The target was an AbrB family transcriptional regulator from Burkholderiales.

Target sequence: MNSALKLEHRHAGRRIVIPPGGVQGLRPGDLGVCAIGGGAEGWAVVHVGPRGDVADLGGDLYFGTHEEALSFAKELIDLWQAQQPGPSPE

Starting antibody Fv, numbered sequentially along each chain: VH: QVQLVQSGAEVKKPGASVKVSCKASGYSFPPLFMNWVRQAPRQGLEWMGMILPSINETRYAQKFKDRVTMTRDTSTSTVYMELSSLRSEDTAVYYCARDELVDMAVIPGAYWGQGTLVTVSS VL: DIVMTQTPLSLSVTPGQPASISCRSSESAVDFYGNNQLYWYLHKPGQPPQLLIYLASNRASGVPDRFSGSGSGTDFTLKISRVEAEDVGVYYCMQVRVDPFTFGGGTKVEIK

Backbone model:
């Protein structure tokens, strides 16, 4: 049974996209959860830089499900934001 | 600053196993890999595998796949590498090395433990 | 496995003079997305290895600007513009494009 796949997620103000066309459907600033081999070989997590340069954030690890990859992407966003200098919370 | 503190030196006989620990600073694992790398006497560096402790996922170099197990204990922020069926050629210094996130790039081996000498002799 | 070949195997340098170390991979170190997955480490005696250069050309935090990395694809170079006594040790390149990750054989740098 196929559930409708939610293709866009937001986490802490950032877009995480599951692009049907692979990395070609990503925009600068996106994190992508990209199917490998149509999903049969797993899922990669990527980031698209300001000039469109793509970085694989999961290294040599492909996640078994898109939910696992999505969870990993959210955790990376949280880590990255914790490292940023930001305004004092008030 | 990230600190990785490894367990002390060990002397083992051939056929035994060794379990080396690597304790990370902090109380929870970030979503970053911990690598294990060794250096035998008069040899270069050799990557053995990695664990993503936050989700307990492992990847082993094929050379070690049948003899290595990497585990973690989230309550103590500690990663373990166990190597079984030891041979004299497994005599080496074993390092843990953690990745780092720099501006949405994952940088391998950014922080290293002090190393653990494992000596395998009759 | 990708074989990483470093030259020279050792290098004896007069203090203040430049040094250059070559690293060649048997296959491209460029990943699917166009990134050079090539890293340089320095292993000083009595210390763990330390990261010098990431993604072929970026200096890691705290690394002096006399160190620079360049190259792409299969050919990479680490340069030290003026070698100092604290730079003694064995230099390794590493590729992180293909499992297993592999290091070069090392280049020992000494002061003459």
């Amino acid at each position: 049974m196929n559930s409708a796949l939610k293709l866009e997620h937001r986490h802490a103000g950032r877009r995480i996209v599951i692009p049907p066309g692979g990395v070609q459907g990503l925009r600068p600033g996106d994190l992508g959860v990209c199917a490998i081999g149509g999903g049969a070989e797993g899922w990669a997590v990527v980031h698209v830089g300001p000039r469109g340069d793509v970085a694989d954030l999961g290294g040599d690890l492909y996640f078994g499900t898109h939910e696992e990859a999505l969870s990993f992407a959210k955790e990376l966003i949280d880590l990255w934001q914790a490292q940023q200098p930001g305004p004092s919370p008030e | 600053q990230v600190q990785l503190v490894q367990s002390g030196a060990e002397v083992k006989k051939p056929g035994a196993s060794v379990k080396v620990s690597c304790k990370a600073s902090g109380y929870s694992f970030p979503p970053l890999f911990m690598n294990w790398v060794r250096q035998a006497p008069r040899q270069g560096l050799e990557w053995m595998g990695m664990i993503l402790p936050s989700i307990n996922e492992t990847r082993y170099a094929q050379k070690f796949k049948d003899r290595v197990t990497m585990t973690r204990d989230t309550s103590t922020s500690t990663v373990y590498m166990e190597l079984s069926s030891l041979r004299s050629e497994d005599t080496a210094v074993y390092y843990c090395a953690r990745d780092e996130l720099v501006d949405m790039a994952v940088i391998p081996g950014a922080y290293w433990g002090q190393g653990t000498l494992v000596t395998v002799s009759s | 496995d990708i074989v990483m070949t470093q030259t020279p195997l050792s290098l004896s340098v007069t203090p203040g003079q430049p040094a250059s170390i070559s690293c060649r991979s048997s296959e491209s170190a460029v990943d699917f997305y166009g990134n050079n997955q090539l890293y340089w480490y320095l292993h000083k005696p009595g210390q763990p290895p330390q990261l010098l250069i990431y993604l072929a050309s970026n200096r890691a935090s705290g690394v002096p600007d006399r160190f620079s990395g360049s190259g792409s694809g299969t050919d990479f170079t680490l340069k030290i513009s003026r070698v100092e006594a604290e730079d003694v040790g064995v230099y390794y390149c590493m590729q992180v494009r293909v499992d297993p990750f592999t290091f070069g054989g090392g280049t020992k740098v000494e002061i003459k």

All structures and binding effects here were computed, not measured, and may be mistaken.

With VH P31->N, predicted binding fell sharply below that of the starting design, the first reference. This CDR-H1 proline had nestled against the target's helical F72, E75, L76 and L79, and the mutant could not be placed reliably. Polar asparagine probably suited that largely greasy surface poorly.

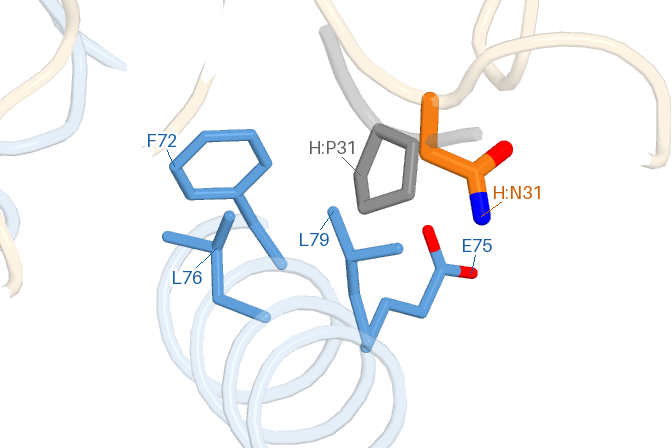
VH P31->N on the reference pose, with the old side chain gray, the new one orange, and target F72, E75, L76 and L79 blue. Dashes in these pictures mark polar contacts in a single prediction; the text counts only contacts that most of the models share.

For VH F33->Q with VH E100->V, the prediction was much weaker binding. F33 in CDR-H1 had rested on target G58 and L61, while E100 in CDR-H3 only grazed target Q83. No dependable complex emerged, and neither substitution could be blamed alone.

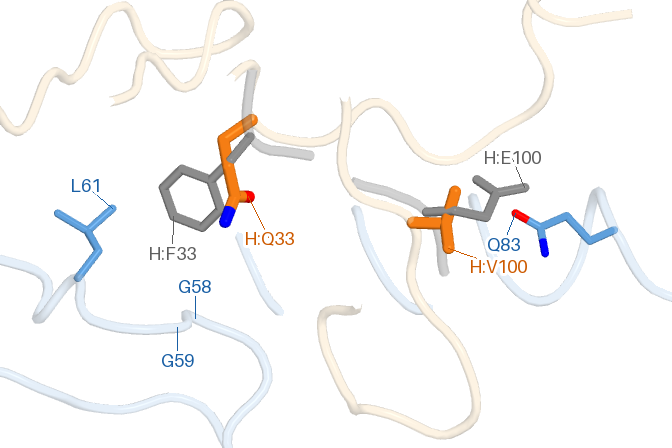
VH F33->Q and E100->V on the reference pose, with target G58, G59, L61 and Q83.

The mutant carrying VL F32->R outperformed the reference in predicted binding and replaced it. The CDR-L1 phenylalanine had no consistent partner, whereas arginine brushed target I36 and Y62. A long side chain with a polar tip may have suited this edge of the site, though such light contact explained little.

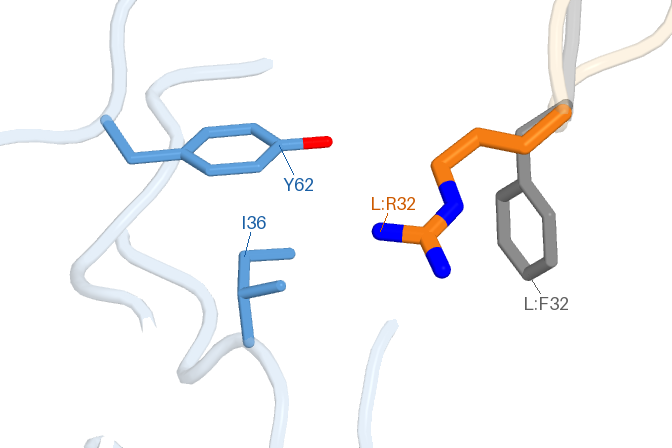
VL F32->R beside target I36 and Y62.

VL Y33->I greatly weakened the modelled interaction. The CDR-L1 tyrosine had lain across target V23, V46, V54 and D56, and with isoleucine the binding mode became uncertain. A short, branched side chain probably could not cover the same patch.

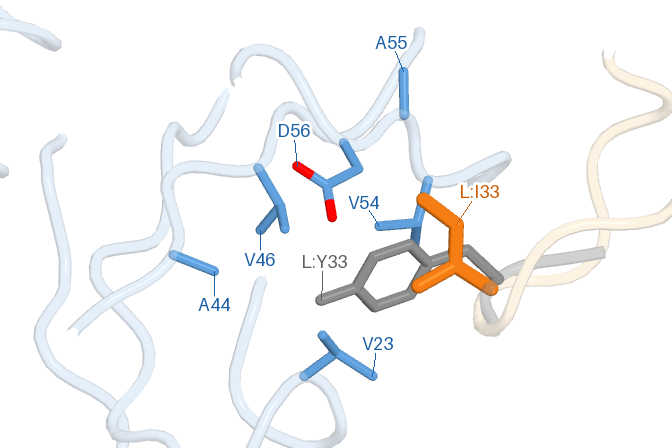
VL Y33->I with target V23, A44, V46, V54, A55 and D56.

The VH F33->D mutant was predicted to be a far worse binder than the reference, with no convincing fit to the target. Aspartate removed the ring that had met target G58 and L61, and burying a charge there would likely have been costly.

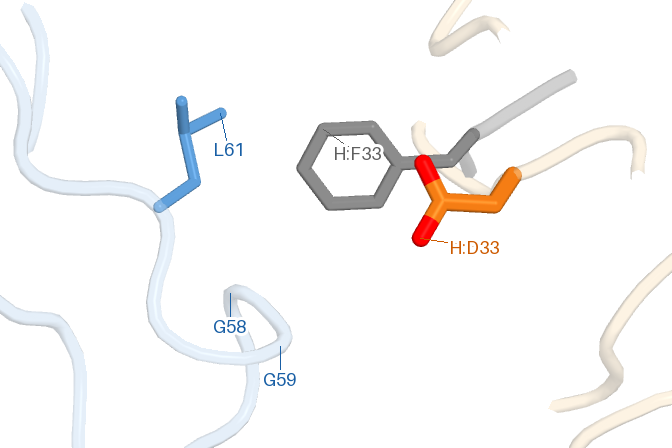
VH F33->D near target G58, G59 and L61.

With VH L101->F and VL Y33->L together, computed binding dropped steeply. VH L101 in CDR-H3 had sat among target L76, L79 and W80, its backbone hydrogen-bonded to target Q83. Phenylalanine may have crowded that spot, but losing the VL tyrosine could have been enough, and there was no trustworthy structure to consult.

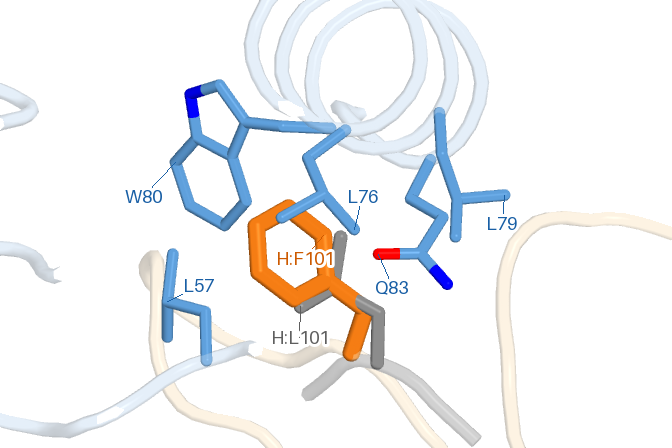
VH L101->F among target L57, L76, L79, W80 and Q83.

For VH F33->P with VH E57->I, the prediction was weaker binding. Proline gave up the contacts with target G58 and L61. In CDR-H2, isoleucine removed a negative charge near target E68 and settled against that residue and target F63.

Elsewhere, VH M50 and V106 picked up target L61 and L76, respectively, and VH S54 hydrogen-bonded to target E75. Meanwhile VH P30, P31 and M104 let go of target L79, F72 and R14, respectively. The gains apparently did not cover the losses.

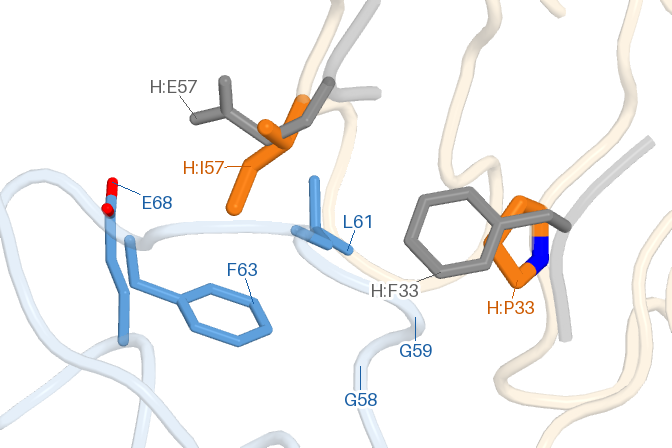
VH E57->I and F33->P with target G58, G59, L61, F63 and E68.

The mutant carrying VL F101->Y roughly matched the reference in predicted binding and was not kept. The CDR-L3 phenylalanine had skimmed target G59. Tyrosine hydrogen-bonded to that residue's backbone, and VH E57 gained contact with target L61. The new bond may simply have replaced one to water.

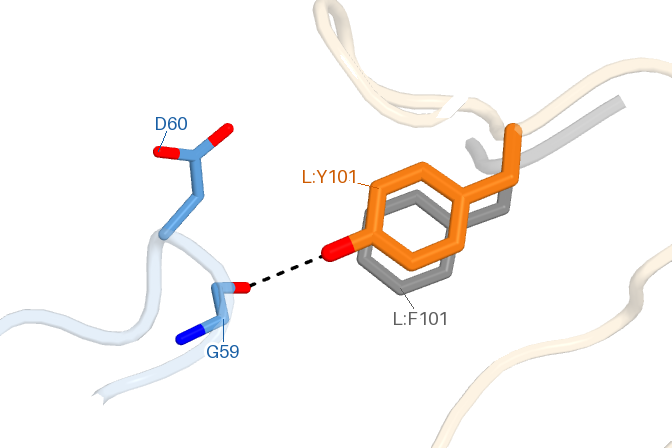
VL F101->Y beside target G59 and D60.

VH R59->G weakened the modelled interaction. This CDR-H2 arginine had held target D60 through a salt bridge and a hydrogen bond to its backbone. Glycine offered neither, and a new contact between VH E57 and target L61 seemed insufficient to compensate.

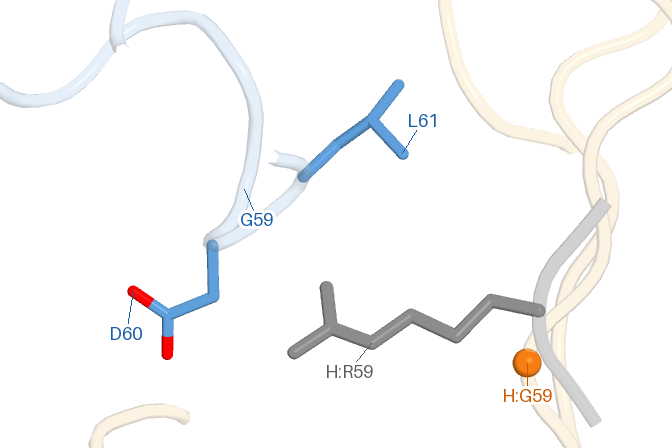
VH R59->G near target G59, D60 and L61.

The mutant combining VH I55->N and VL F101->S was expected to be a far worse binder, and its placement was unresolved. VH I55 in CDR-H2 had leaned on target F63, while VL F101 hardly reached target G59. Both substitutions traded a hydrophobic side chain for a polar one, and this pairing could not separate their effects.

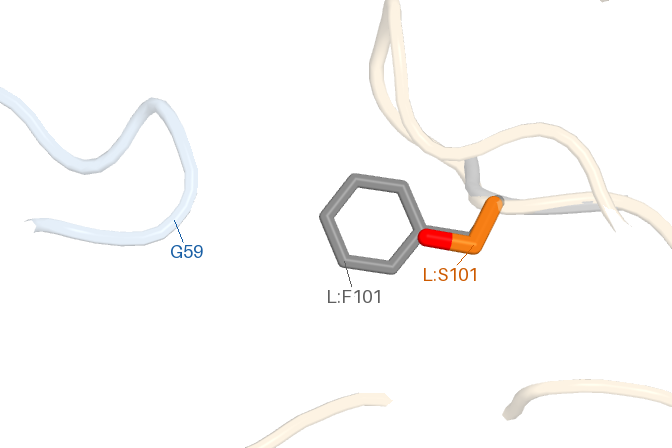
VL F101->S on the reference pose, with target G59.

With VL Y33->F, predicted binding went down. The ring still covered target V23, V46, V54 and D56, although VH P30 lost target L79. The setback was milder than with isoleucine, suggesting that the ring did much of the work. The hydroxyl seemed to matter too, for reasons the local contacts did not reveal.

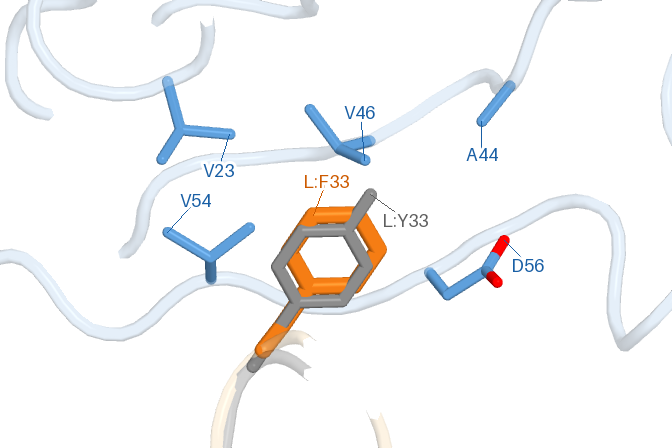
VL Y33->F with target V23, A44, V46, V54 and D56.

For VH F33->P alone, the prediction was much weaker binding, with no reliable complex. Like aspartate, proline apparently could not stand in for the ring against target G58 and L61. The same substitution had cost less alongside VH E57->I, suggesting that the isoleucine had cushioned the loss.

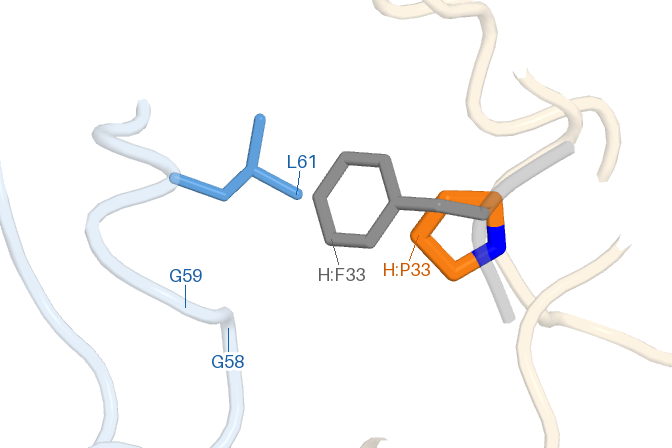
VH F33->P near target G58, G59 and L61.

The mutant carrying VH I55->F beat the reference in computed binding and took its place. Where isoleucine had touched target F63, phenylalanine spread along the target helix at S71, F72 and E75. The broader ring probably buried more surface and benefited from an aromatic neighbour.

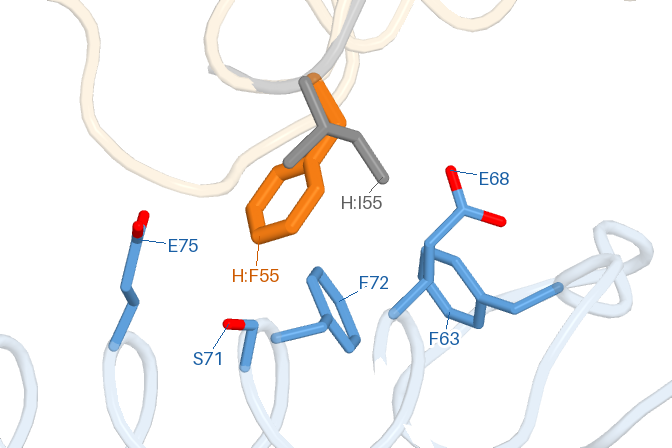
VH I55->F with target F63, E68, S71, F72 and E75.

VL N35->R weakened the predicted interaction. The CDR-L1 asparagine had hydrogen-bonded to the backbone of target V54, in a strand, whereas arginine merely rested against target A55. The short amide probably had the reach and geometry that this backbone required.

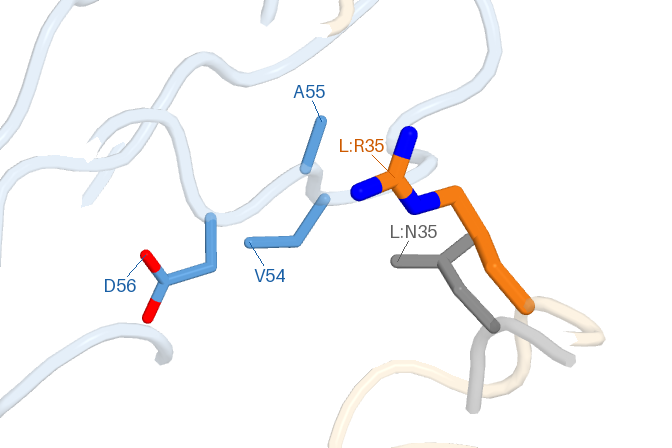
VL N35->R beside target V54, A55 and D56.

The mutant combining VH P31->K and VH L52->D was predicted to be a far worse binder than the reference, and yielded no dependable structure. VH P31 had met target F72, E75, L76 and L79, and VH L52 in CDR-H2 had lain against target F63 and F72. Both substitutions brought charge to a mostly hydrophobic surface, and either could have been responsible.

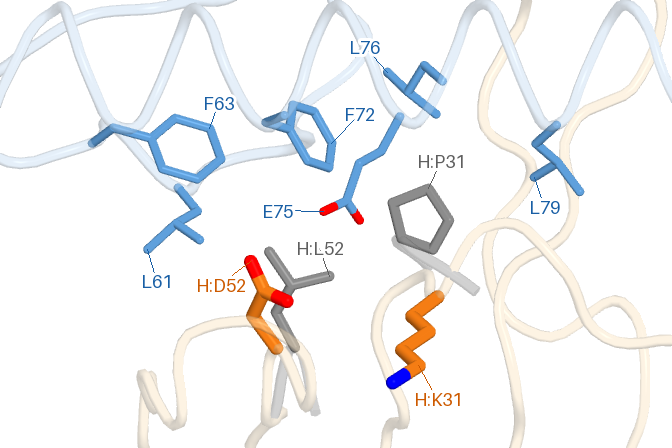
VH P31->K and L52->D on the reference pose, with target L61, F63, F72, E75, L76 and L79.

With VH A105->I and VL D99->T together, predicted binding went up, and both substitutions entered the reference. In CDR-H3, alanine had grazed target L57, while isoleucine found no lasting partner. In CDR-L3, aspartate had made no stable contact, but threonine pressed against target D60 and hydrogen-bonded to it through both backbone and side chain. VH R59 also gained contact with target L61. Swapping an acid for a hydrogen-bond donor near an acidic target residue was a plausible source of the gain, though neither substitution was tried alone.

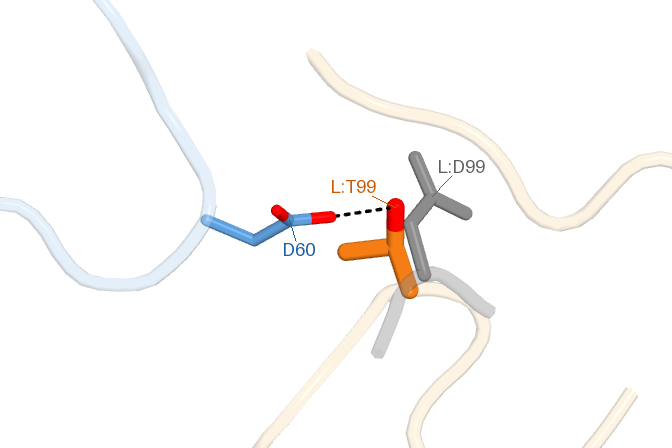
VL D99->T beside target D60.

For VL F101->S alone, predicted binding was essentially unchanged, and the reference stayed. Serine lost the ring's faint contact with target D60, VL T99 no longer pressed against that residue, and VH F55 slipped off target E68. This tolerance pointed to VH I55->N as the likelier problem in the earlier pair, although the reference had since changed.

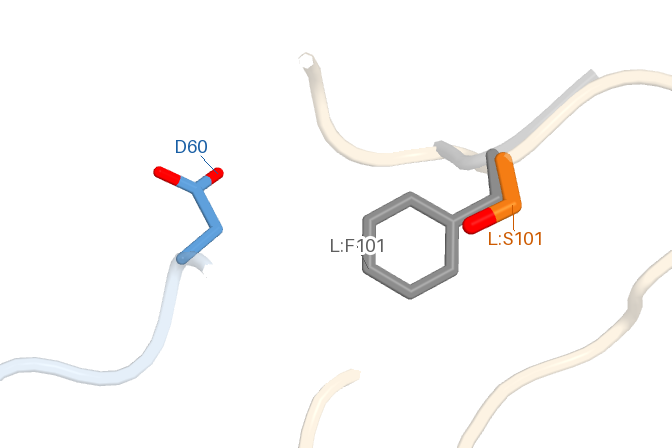
VL F101->S near target D60.

The best design carried VH I55->F, VH A105->I, VL F32->R and VL D99->T. It had a confidently modelled interface and was predicted to bind far better than the start.

Its sequences: VH: QVQLVQSGAEVKKPGASVKVSCKASGYSFPPLFMNWVRQAPRQGLEWMGMILPSFNETRYAQKFKDRVTMTRDTSTSTVYMELSSLRSEDTAVYYCARDELVDMIVIPGAYWGQGTLVTVSS VL: DIVMTQTPLSLSVTPGQPASISCRSSESAVDRYGNNQLYWYLHKPGQPPQLLIYLASNRASGVPDRFSGSGSGTDFTLKISRVEAEDVGVYYCMQVRVTPFTFGGGTKVEIK

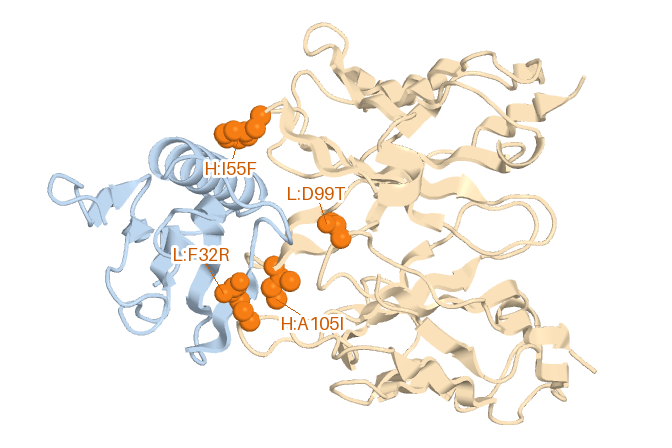
The final complex, with the target pale blue, the binder pale orange and the changed side chains as orange spheres.

The predictions favored hydrophobic cover for the target's helical face and nearby F63, supplied by VH P31, L52, L101 and M104, with phenylalanine preferred at VH 55. They also favored phenylalanine at VH 33 against target G58 and L61, and tyrosine at VL 33 over the target's valine patch.

Polar side chains completed the site. VL N35 bonded to the backbone of target V54, VL T99 engaged target D60, and VL R32 ended up against target I36 with a hydrogen bond to target Y62. Arginine was preferred to glycine at VH 59, while VL 101 tolerated change. The predictions argued against polar or charged residues at the hydrophobic contacts, loss of the ring at position 33 of either chain, and a long arginine in place of VL N35.